# Mutating a nanobody against a Bacillus isochorismatase-like protein

The target is an isochorismatase-like domain-containing protein from Bacillus; the sequence shown may be just one domain of it.

Target sequence: MKQTLLVIDAQQALIDGSHGESSPVFNKEQLIRNINLVIGKAREKDIPAVFVRDLDIAGGEGEGFQVHNGIEVPEDAVTFNKTATNSFHGTGLLEHLRSQEIEHLVIMGCATQYALTLRSGRPQSADLMSL

Starting binder, a nanobody (VHH) numbered sequentially from its first residue: QVQLVESGGGSVQPGGSLRLSCVVSGYTFDIAVIGWFRQVPGKGLEWVSGIIRIIGLPYYADSVKGRFTISQDNAKNTVYLQMNSLKPEDTAMYYCAAGGVSLRDPDAMDYWGKGTQVTVSS

Computed backbone of the complex, before any changes:
Amino acid sequence: MKQTLLVIDAQQALIDGSHGESSPVFNKEQLIRNINLVIGKAREKDIPAVFVRDLDIAGGEGEGFQVHNGIEVPEDAVTFNKTATNSFHGTGLLEHLRSQEIEHLVIMGCATQYALTLRSGRPQSADLMSL
Amino acid sequence: QVQLVESGGGSVQPGGSLRLSCVVSGYTFDIAVIGWFRQVPGKGLEWVSGIIRIIGLPYYADSVKGRFTISQDNAKNTVYLQMNSLKPEDTAMYYCAAGGVSLRDPDAMDYWGKGTQVTVSS
Repeated sequence: MKQTLLVIDAQQALIDGSHGESSPVFNKEQLIRNINLVIGKAREKDIPAVFVRDLDIAGGEGEGFQVHNGIEVPEDAVTFNKTATNSFHGTGLLEHLRSQEIEHLVIMGCATQYALTLRSGRPQSADLMSL
Repeated sequence: QVQLVESGGGSVQPGGSLRLSCVVSGYTFDIAVIGWFRQVPGKGLEWVSGIIRIIGLPYYADSVKGRFTISQDNAKNTVYLQMNSLKPEDTAMYYCAAGGVSLRDPDAMDYWGKGTQVTVSS
């Protein structure tokens, strides 16, 4: 079964907040722990991880733009950039996902977690999302 | 509560076009996919197309690839199915559905619309 882990907008400034603004993340320590747990499970199963950063976070540069330093980003992870206006098109992400012929997609972000089966049949319990 | 309301069905000649709309109200975070299914009387549901809501990634059944386009307008909480080059075999009741665990399995969909009829005939 071909699986991919997709982590969206798990960026320093969004999770910790920036100067003058509080973070929209309710429980950042839990969020970071959950993301790292899933990354660890994915590494154990040789499931690739893909990260997406939003260029509108921290102006698209600096420490605030980077994936949060508490997240254990795999060295071989693929990263794409997008804008906040739902502009996943033209980023390379959608072409990448299509080329992988993915059967199961786990999506994590600051407010969302999904484990999706993309082929026919009933959803399988994904080890990555044992909740 | 989540409600799905389809519109845009009707009768057209072969080669014609229709655009279906699915307006979603009462979104919850457990809605990861929105899709279209169709049913010919006496047959089971057939998955037509789906979209992964958060990233806008569309998928299509082989029978409609190149002819149908699914899209979303998040500002209007609406998913569209643009149907071009329609054929008589596309005649069916079309349903919008939403769920959190499977793109294509109707048994995994938590919410359904009432359907809109599409008829393609001379």

Nobody made or tested any binder described here: the structures are computed, and every effect on binding is a prediction.

1. The first candidate carried I34T, in CDR1 of the nanobody. According to the structural model, this mutation greatly decreased binding to the target, so the starting design remained the template. I34 had no steady contact with the target in the first place, and with T34 the model could not settle on a trustworthy placement of the binder. The contacts therefore don't explain the result. One possibility is that the greasy isoleucine supported the shape of the binder itself, a job that the smaller, more polar threonine would do less well.

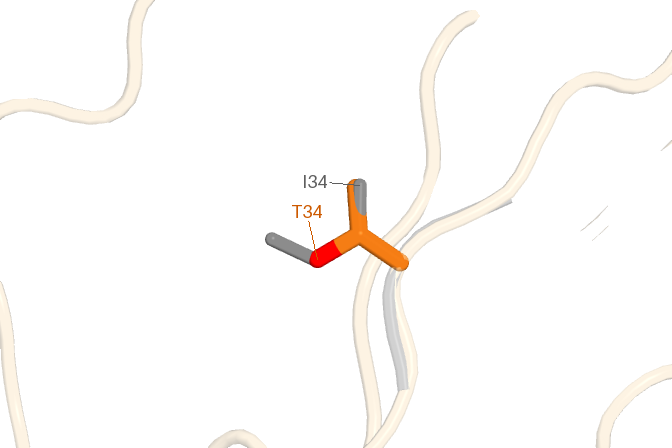
Close-up of I34T laid onto the earlier design's pose, with the old side chain in gray and the new one in orange; no residue of the target, which would be blue, is close enough to be drawn. In every panel, a dashed line is a polar contact in that particular model; the text counts only contacts that most of the models share.

2. Next came R53Y, in CDR2. Of the two, the template and the R53Y variant, the better predicted binder of the target was the template, by a wide margin, and it was kept. R53 had made a hydrogen bond to Y114 of the target. Tyrosine can also form hydrogen bonds, but it is aromatic and carries no positive charge, and the model found no dependable pose for the variant. The loss of the arginine's charge and reach may have mattered, though without a reliable pose this is only a guess.

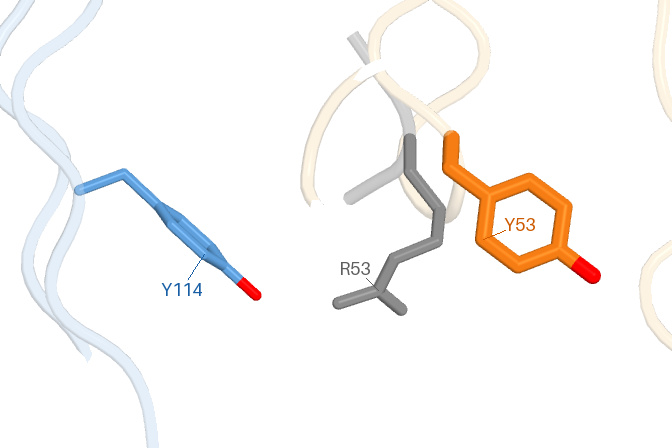
Close-up of R53Y laid onto the earlier design's pose, with target residue Y114.

3. The third candidate tested D107S, in CDR3. From what the model says, D107S likely diminished binding, and severely, so the template did not change. The aspartate had formed a salt bridge with R122 of the target, pairing a negative charge with a positive one. Serine is polar but uncharged, so it cannot replace that pairing, and the variant's placement on the target was no longer predicted with any confidence. Losing the charge is the likeliest reason for the drop.

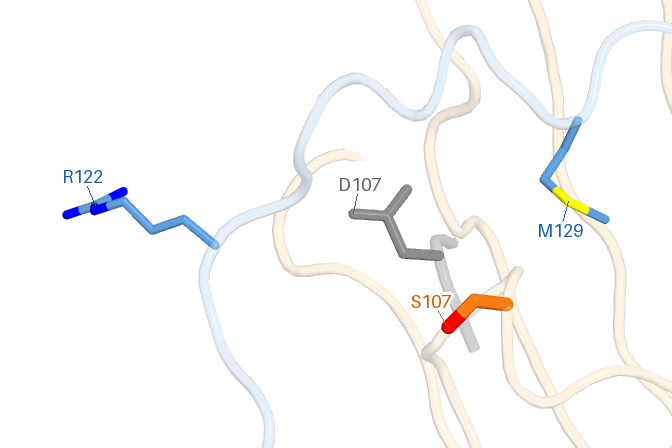
Close-up of D107S, with target residues R122 and M129.

4. I55E changed a residue in CDR2. Relative to the template, I55E seemed to disfavor complex formation with the target strongly, according to the prediction, and it was not carried forward. I55 had rested against L6 and F88 of the target, both hydrophobic. Glutamate brought a negative charge to that greasy spot, and the model gave no convincing pose in return. A charge with no partner among oily side chains is probably costly here.

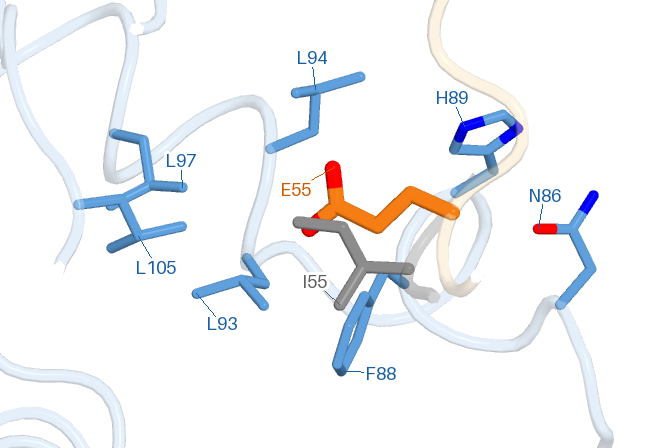
Close-up of I55E, with target residues N86, F88, H89, L93, L94, L97 and L105.

5. The mutation in this candidate was G100K, in CDR3. Following G100K, the binder was predicted to bind the target more strongly, and the variant became the new template. G100, which has no side chain to speak of, had only grazed A115 and L116 of the target. K100 lay against Y114 instead. Elsewhere in the model, I54 of the binder gained a contact with I8 of the target, and I55 gained one with L94. The longer side chain probably helped by giving this position something to reach the target with, although the added contacts in CDR2 may have contributed too.

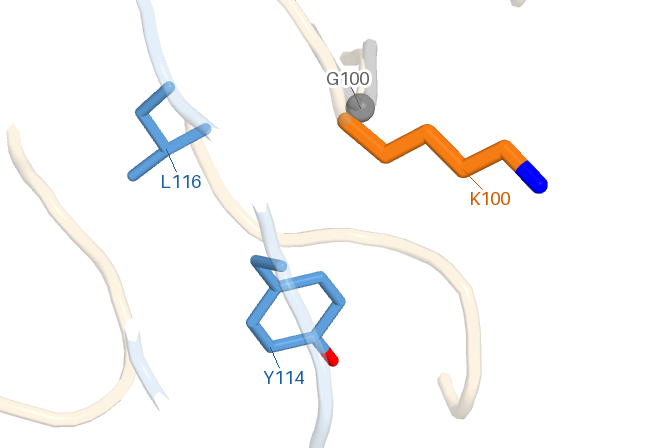
Close-up of G100K, with target residues Y114 and L116.

6. R104M came next, also in CDR3. According to the structural model, R104M greatly decreased binding to the target, and the template with K100 stayed in place. In that template, R104 sat against R119 and S120 of the target. Methionine is also long and flexible, but it is uncharged and hydrophobic, and the model lost its confident placement of the binder. This hints that the positive charge was worth something at position 104, even though the contacts show no negatively charged partner for it.

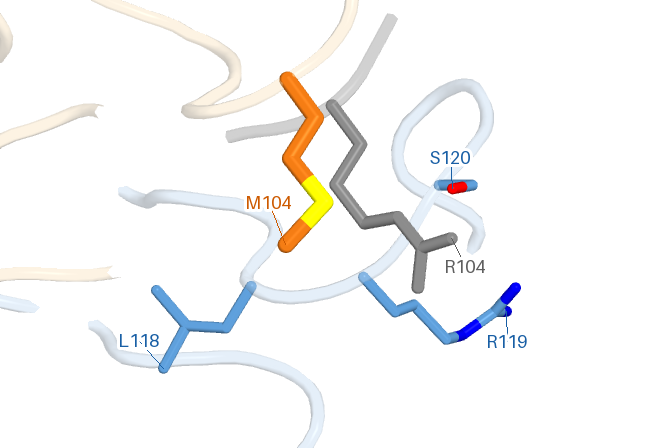
Close-up of R104M, with target residues L118, R119 and S120.

7. This candidate replaced a CDR2 leucine with glycine: L57G. Of the two, the template and the L57G variant, the better predicted binder was the template, again by a large margin, so the mutation was dropped. L57 had filled space beside L94 and L97 of the target. Glycine offers no side chain to cover those two leucines, and the model returned no firm pose. The missing hydrophobic bulk is the simplest explanation.

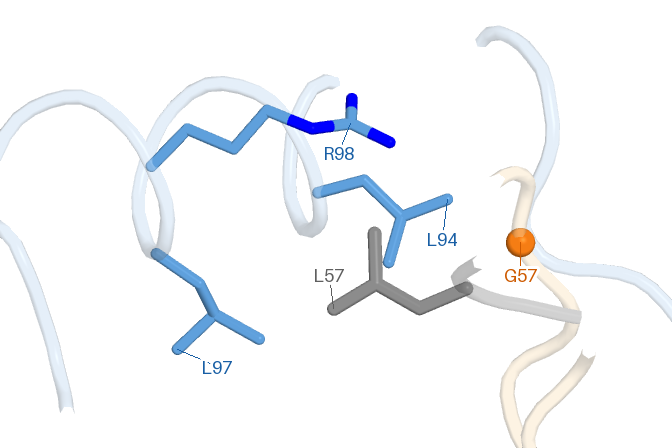
Close-up of L57G, with target residues L94, L97 and R98.

8. R104K returned to the CDR3 arginine. From what the model says, R104K likely enhanced binding, and it joined G100K in the template. K104 touched the same target residues as the arginine had, R119 and S120. The contact between K100 and Y114 of the target disappeared, so the predicted gain came in spite of a lost contact, and the contact list does not account for it. What can be said is that lysine keeps the positive charge that methionine lacked.

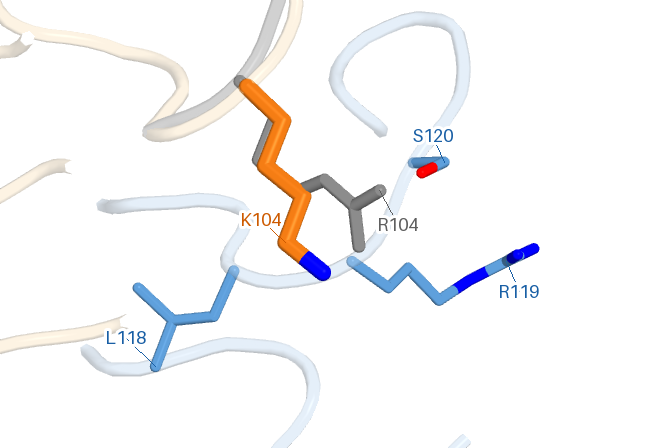
Close-up of R104K, with target residues L118, R119 and S120.

9. The ninth candidate carried S102W, in CDR3. Relative to the template, S102W seemed to disfavor complex formation with the target, and the predicted loss was large; the template went forward unchanged. S102 is small and came only lightly near L116, T117, G121 and P123 of the target. On either side of it, V101 and L103 form backbone hydrogen bonds with T117. Tryptophan is the bulkiest side chain available, and no credible pose emerged with it. It may simply have been too big for a tight stretch of the interface.

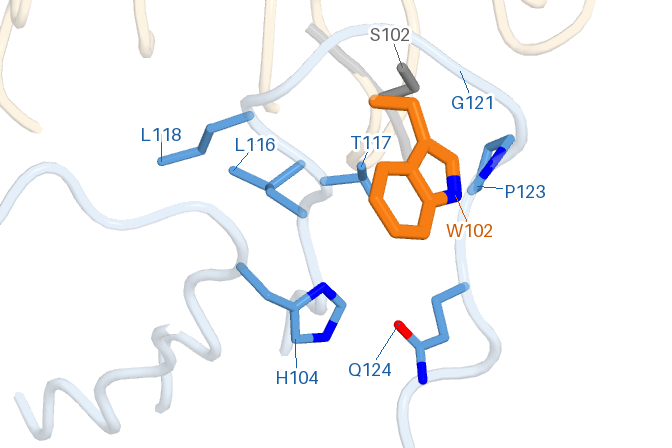
Close-up of S102W laid onto the earlier design's pose, with target residues H104, L116, T117, L118, G121, P123 and Q124.

10. P58D altered the CDR2 residue next to L57. Following P58D, the binder was predicted to bind the target more strongly, and the mutation was added to the template alongside G100K and R104K. P58 had made only a marginal contact with R98 of the target. D58 formed a salt bridge with that arginine, and the neighboring L57 gained a contact with R98 as well. Placing a negative charge beside a positively charged residue of the target is a plausible source of the improvement.

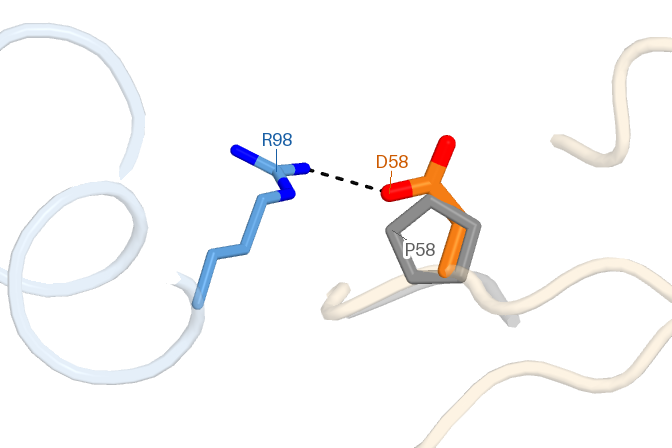
Close-up of P58D, with target residue R98.

11. L57M revisited position 57 in CDR2. According to the structural model, L57M left binding to the target essentially unaffected, so the template kept its leucine. M57 touched L94, L97 and R98 of the target, just as L57 had. The backbone of D58 also gained a hydrogen bond to R98, but this brought no visible predicted benefit. Methionine is hydrophobic and similar in size to leucine, which probably explains why the swap was tolerated.

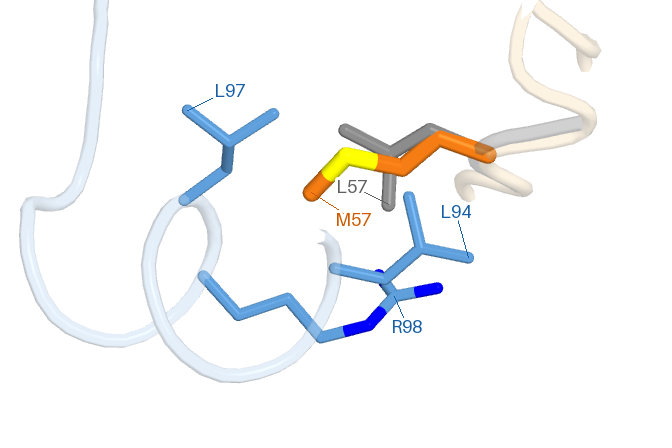
Close-up of L57M, with target residues L94, L97 and R98.

12. The next mutation was A32D, in CDR1. Of the two, the template and the A32D variant, the better predicted binder of the target was clearly the template, which was retained. A32 had nestled against Y114 and L116 of the target. D32 kept the contact with Y114 but lost the one with L116, and the backbone hydrogen bond from F29 to Y114 vanished too. K104 picked up new contacts with L118 and R119, including a hydrogen bond from its side chain to the backbone of L118, but these did not rescue the prediction. A charged side chain probably suits the neighborhood of L116 poorly.

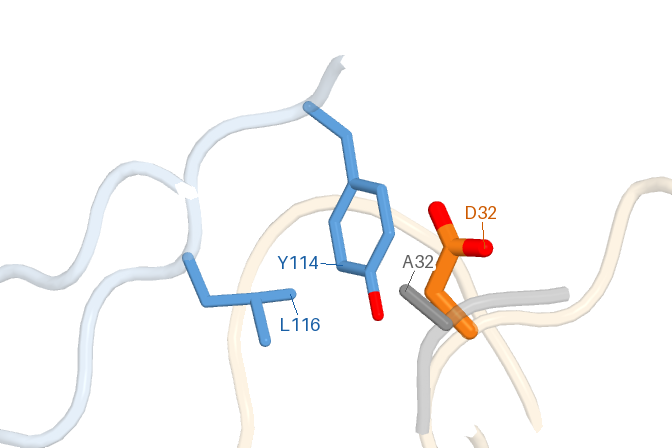
Close-up of A32D, with target residues Y114 and L116.

13. L57I made a seemingly mild change at position 57. From what the model says, L57I likely diminished binding, and by a large amount, so it was not kept. The contacts give no hint of this. I57 still touched L94, L97 and R98 of the target, and K104 even gained a side-chain hydrogen bond to the backbone of L118 along with a contact to that residue's side. Leucine and isoleucine have the same size and the same greasy character, and differ only in where the side chain branches. That difference in shape may matter here, but the model does not show how.

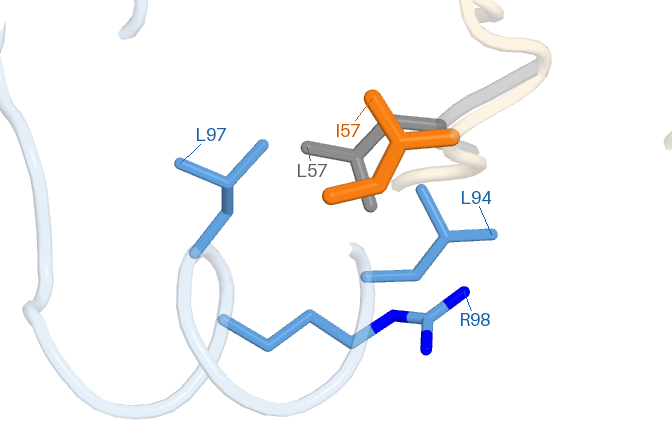
Close-up of L57I, with target residues L94, L97 and R98.

14. I55V trimmed the CDR2 isoleucine. Relative to the template, I55V seemed to disfavor complex formation with the target, a plain predicted loss though not one of the largest, and the isoleucine stayed. In the template, I55 reached L6, F88 and L94 of the target. V55 kept only the contact with F88. Valine is equally hydrophobic but one carbon shorter, so the likely problem is that it filled less of the space between those residues.

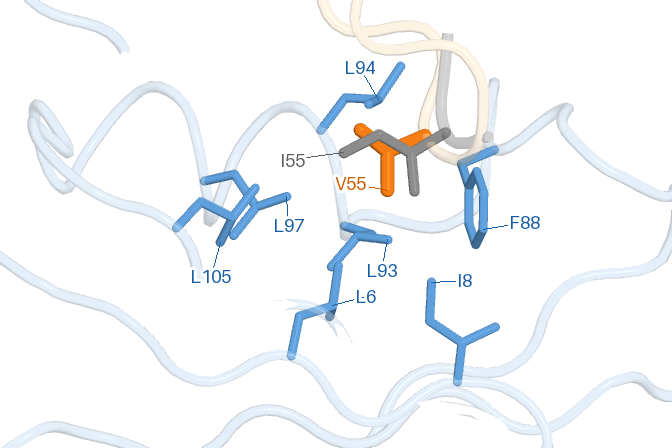
Close-up of I55V, with target residues L6, I8, F88, L93, L94, L97 and L105.

15. I54G removed the side chain next door, still in CDR2. Following I54G, the binder was predicted to bind the target much more weakly, and the template was left as it was. I54 had sat against I107 and T112 of the target. Glycine has nothing to offer them, and the model could not place the variant with confidence. Lost hydrophobic contact is the probable cause, although glycine also makes a loop more flexible.

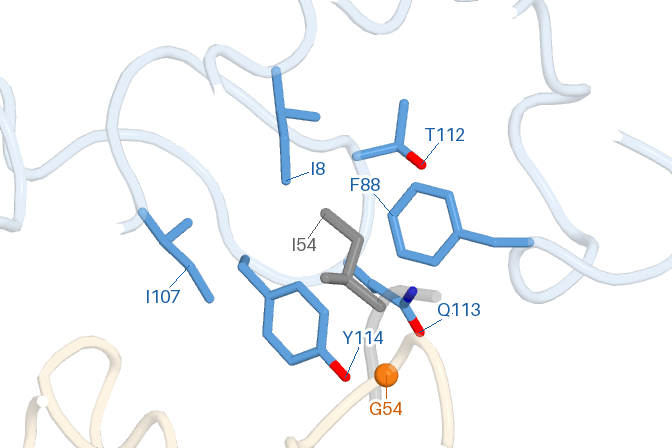
Close-up of I54G, with target residues I8, F88, I107, T112, Q113 and Y114.

16. L57F put an aromatic ring at position 57. According to the structural model, L57F greatly decreased binding to the target, and the leucine was retained. F57 still met L94 and L97 of the target but no longer touched R98. Phenylalanine is hydrophobic, so greasiness alone was evidently not enough; its larger, rigid ring may have fitted this spot less well than leucine did.

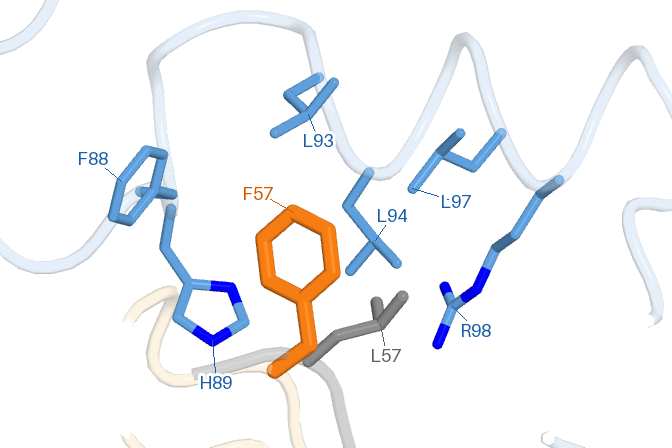
Close-up of L57F, with target residues F88, H89, L93, L94, L97 and R98.

17. L57K placed a positive charge at the same position. Of the two, the template and the L57K variant, the better predicted binder was the template, by a wide margin, and it remained in place. L57 had contacted L94, L97 and R98 of the target, whereas the model offered no reliable pose for K57. Lysine would bring its charge close to two leucines and to an arginine that is itself positive, which is probably unfavorable on both counts.

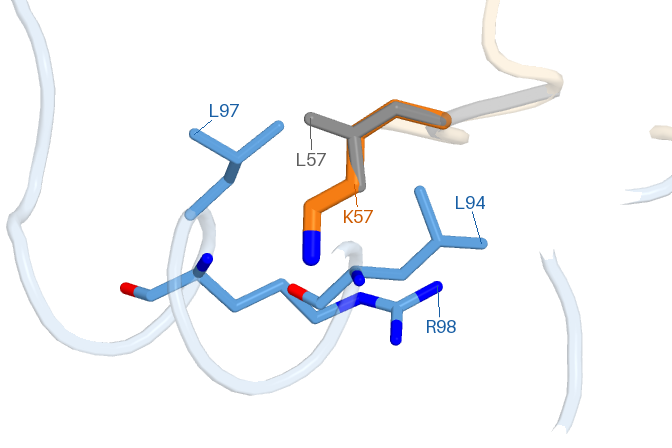
Close-up of L57K laid onto the earlier design's pose, with target residues L94, L97 and R98.

The best design overall was the template left standing after this last candidate: the starting nanobody with G100K + R104K + P58D. It was predicted to bind far better than the starting design, though confidence in its modelled interface is only moderate.

Final sequence: QVQLVESGGGSVQPGGSLRLSCVVSGYTFDIAVIGWFRQVPGKGLEWVSGIIRIIGLDYYADSVKGRFTISQDNAKNTVYLQMNSLKPEDTAMYYCAAGKVSLKDPDAMDYWGKGTQVTVSS

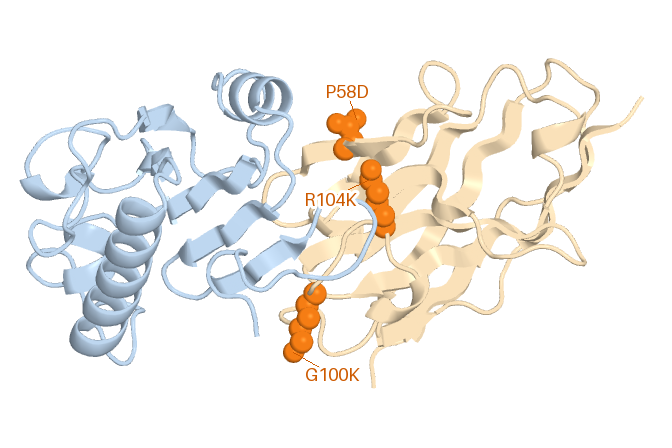
The whole final complex, with the target in pale blue, the binder in pale orange, and the side chains that differ from the start shown as orange spheres.

What does this target want from a binder? The predictions favor a hydrophobic CDR2 that covers the target's greasy patches. Position 54 needs a side chain with some bulk beside I107 and T112; glycine was the only replacement tried there. Position 55 favors a full-sized isoleucine near L6, F88 and L94, since valine fell short and glutamate did far worse. Position 57 is the most particular. Leucine and methionine did about equally well next to L94, L97 and R98, while glycine, isoleucine, phenylalanine and lysine were all strongly disfavored. The advice is to stay close to leucine in size and flexibility, and not to assume that any hydrophobic residue will do.

Charge is favored where the target offers a partner. An aspartate at position 58 can pair with R98. D107 paired with R122 in the starting design, and losing it there looked costly, although that salt bridge is not among the main contacts of the final model. Position 104 favors a positive charge, with lysine ahead of arginine and methionine far behind, for reasons the contacts leave open. Lysine at position 100 was favored over glycine, yet its contact with Y114 did not persist, so its exact role is uncertain.

In CDR1, a small, uncharged residue at position 32 suits the surface near Y114 and L116, and I34 is best left alone even though it does not steadily touch the target. In CDR3, the backbone hydrogen bonds from V101 and L103 to T117 persist in the final model, and the serine between them should not be swapped for something as bulky as tryptophan. R53 also looks worth keeping, on the evidence of a single tyrosine swap. Above all, the predictions advise against putting charges into the hydrophobic patches and against stripping away the side chains that fill them.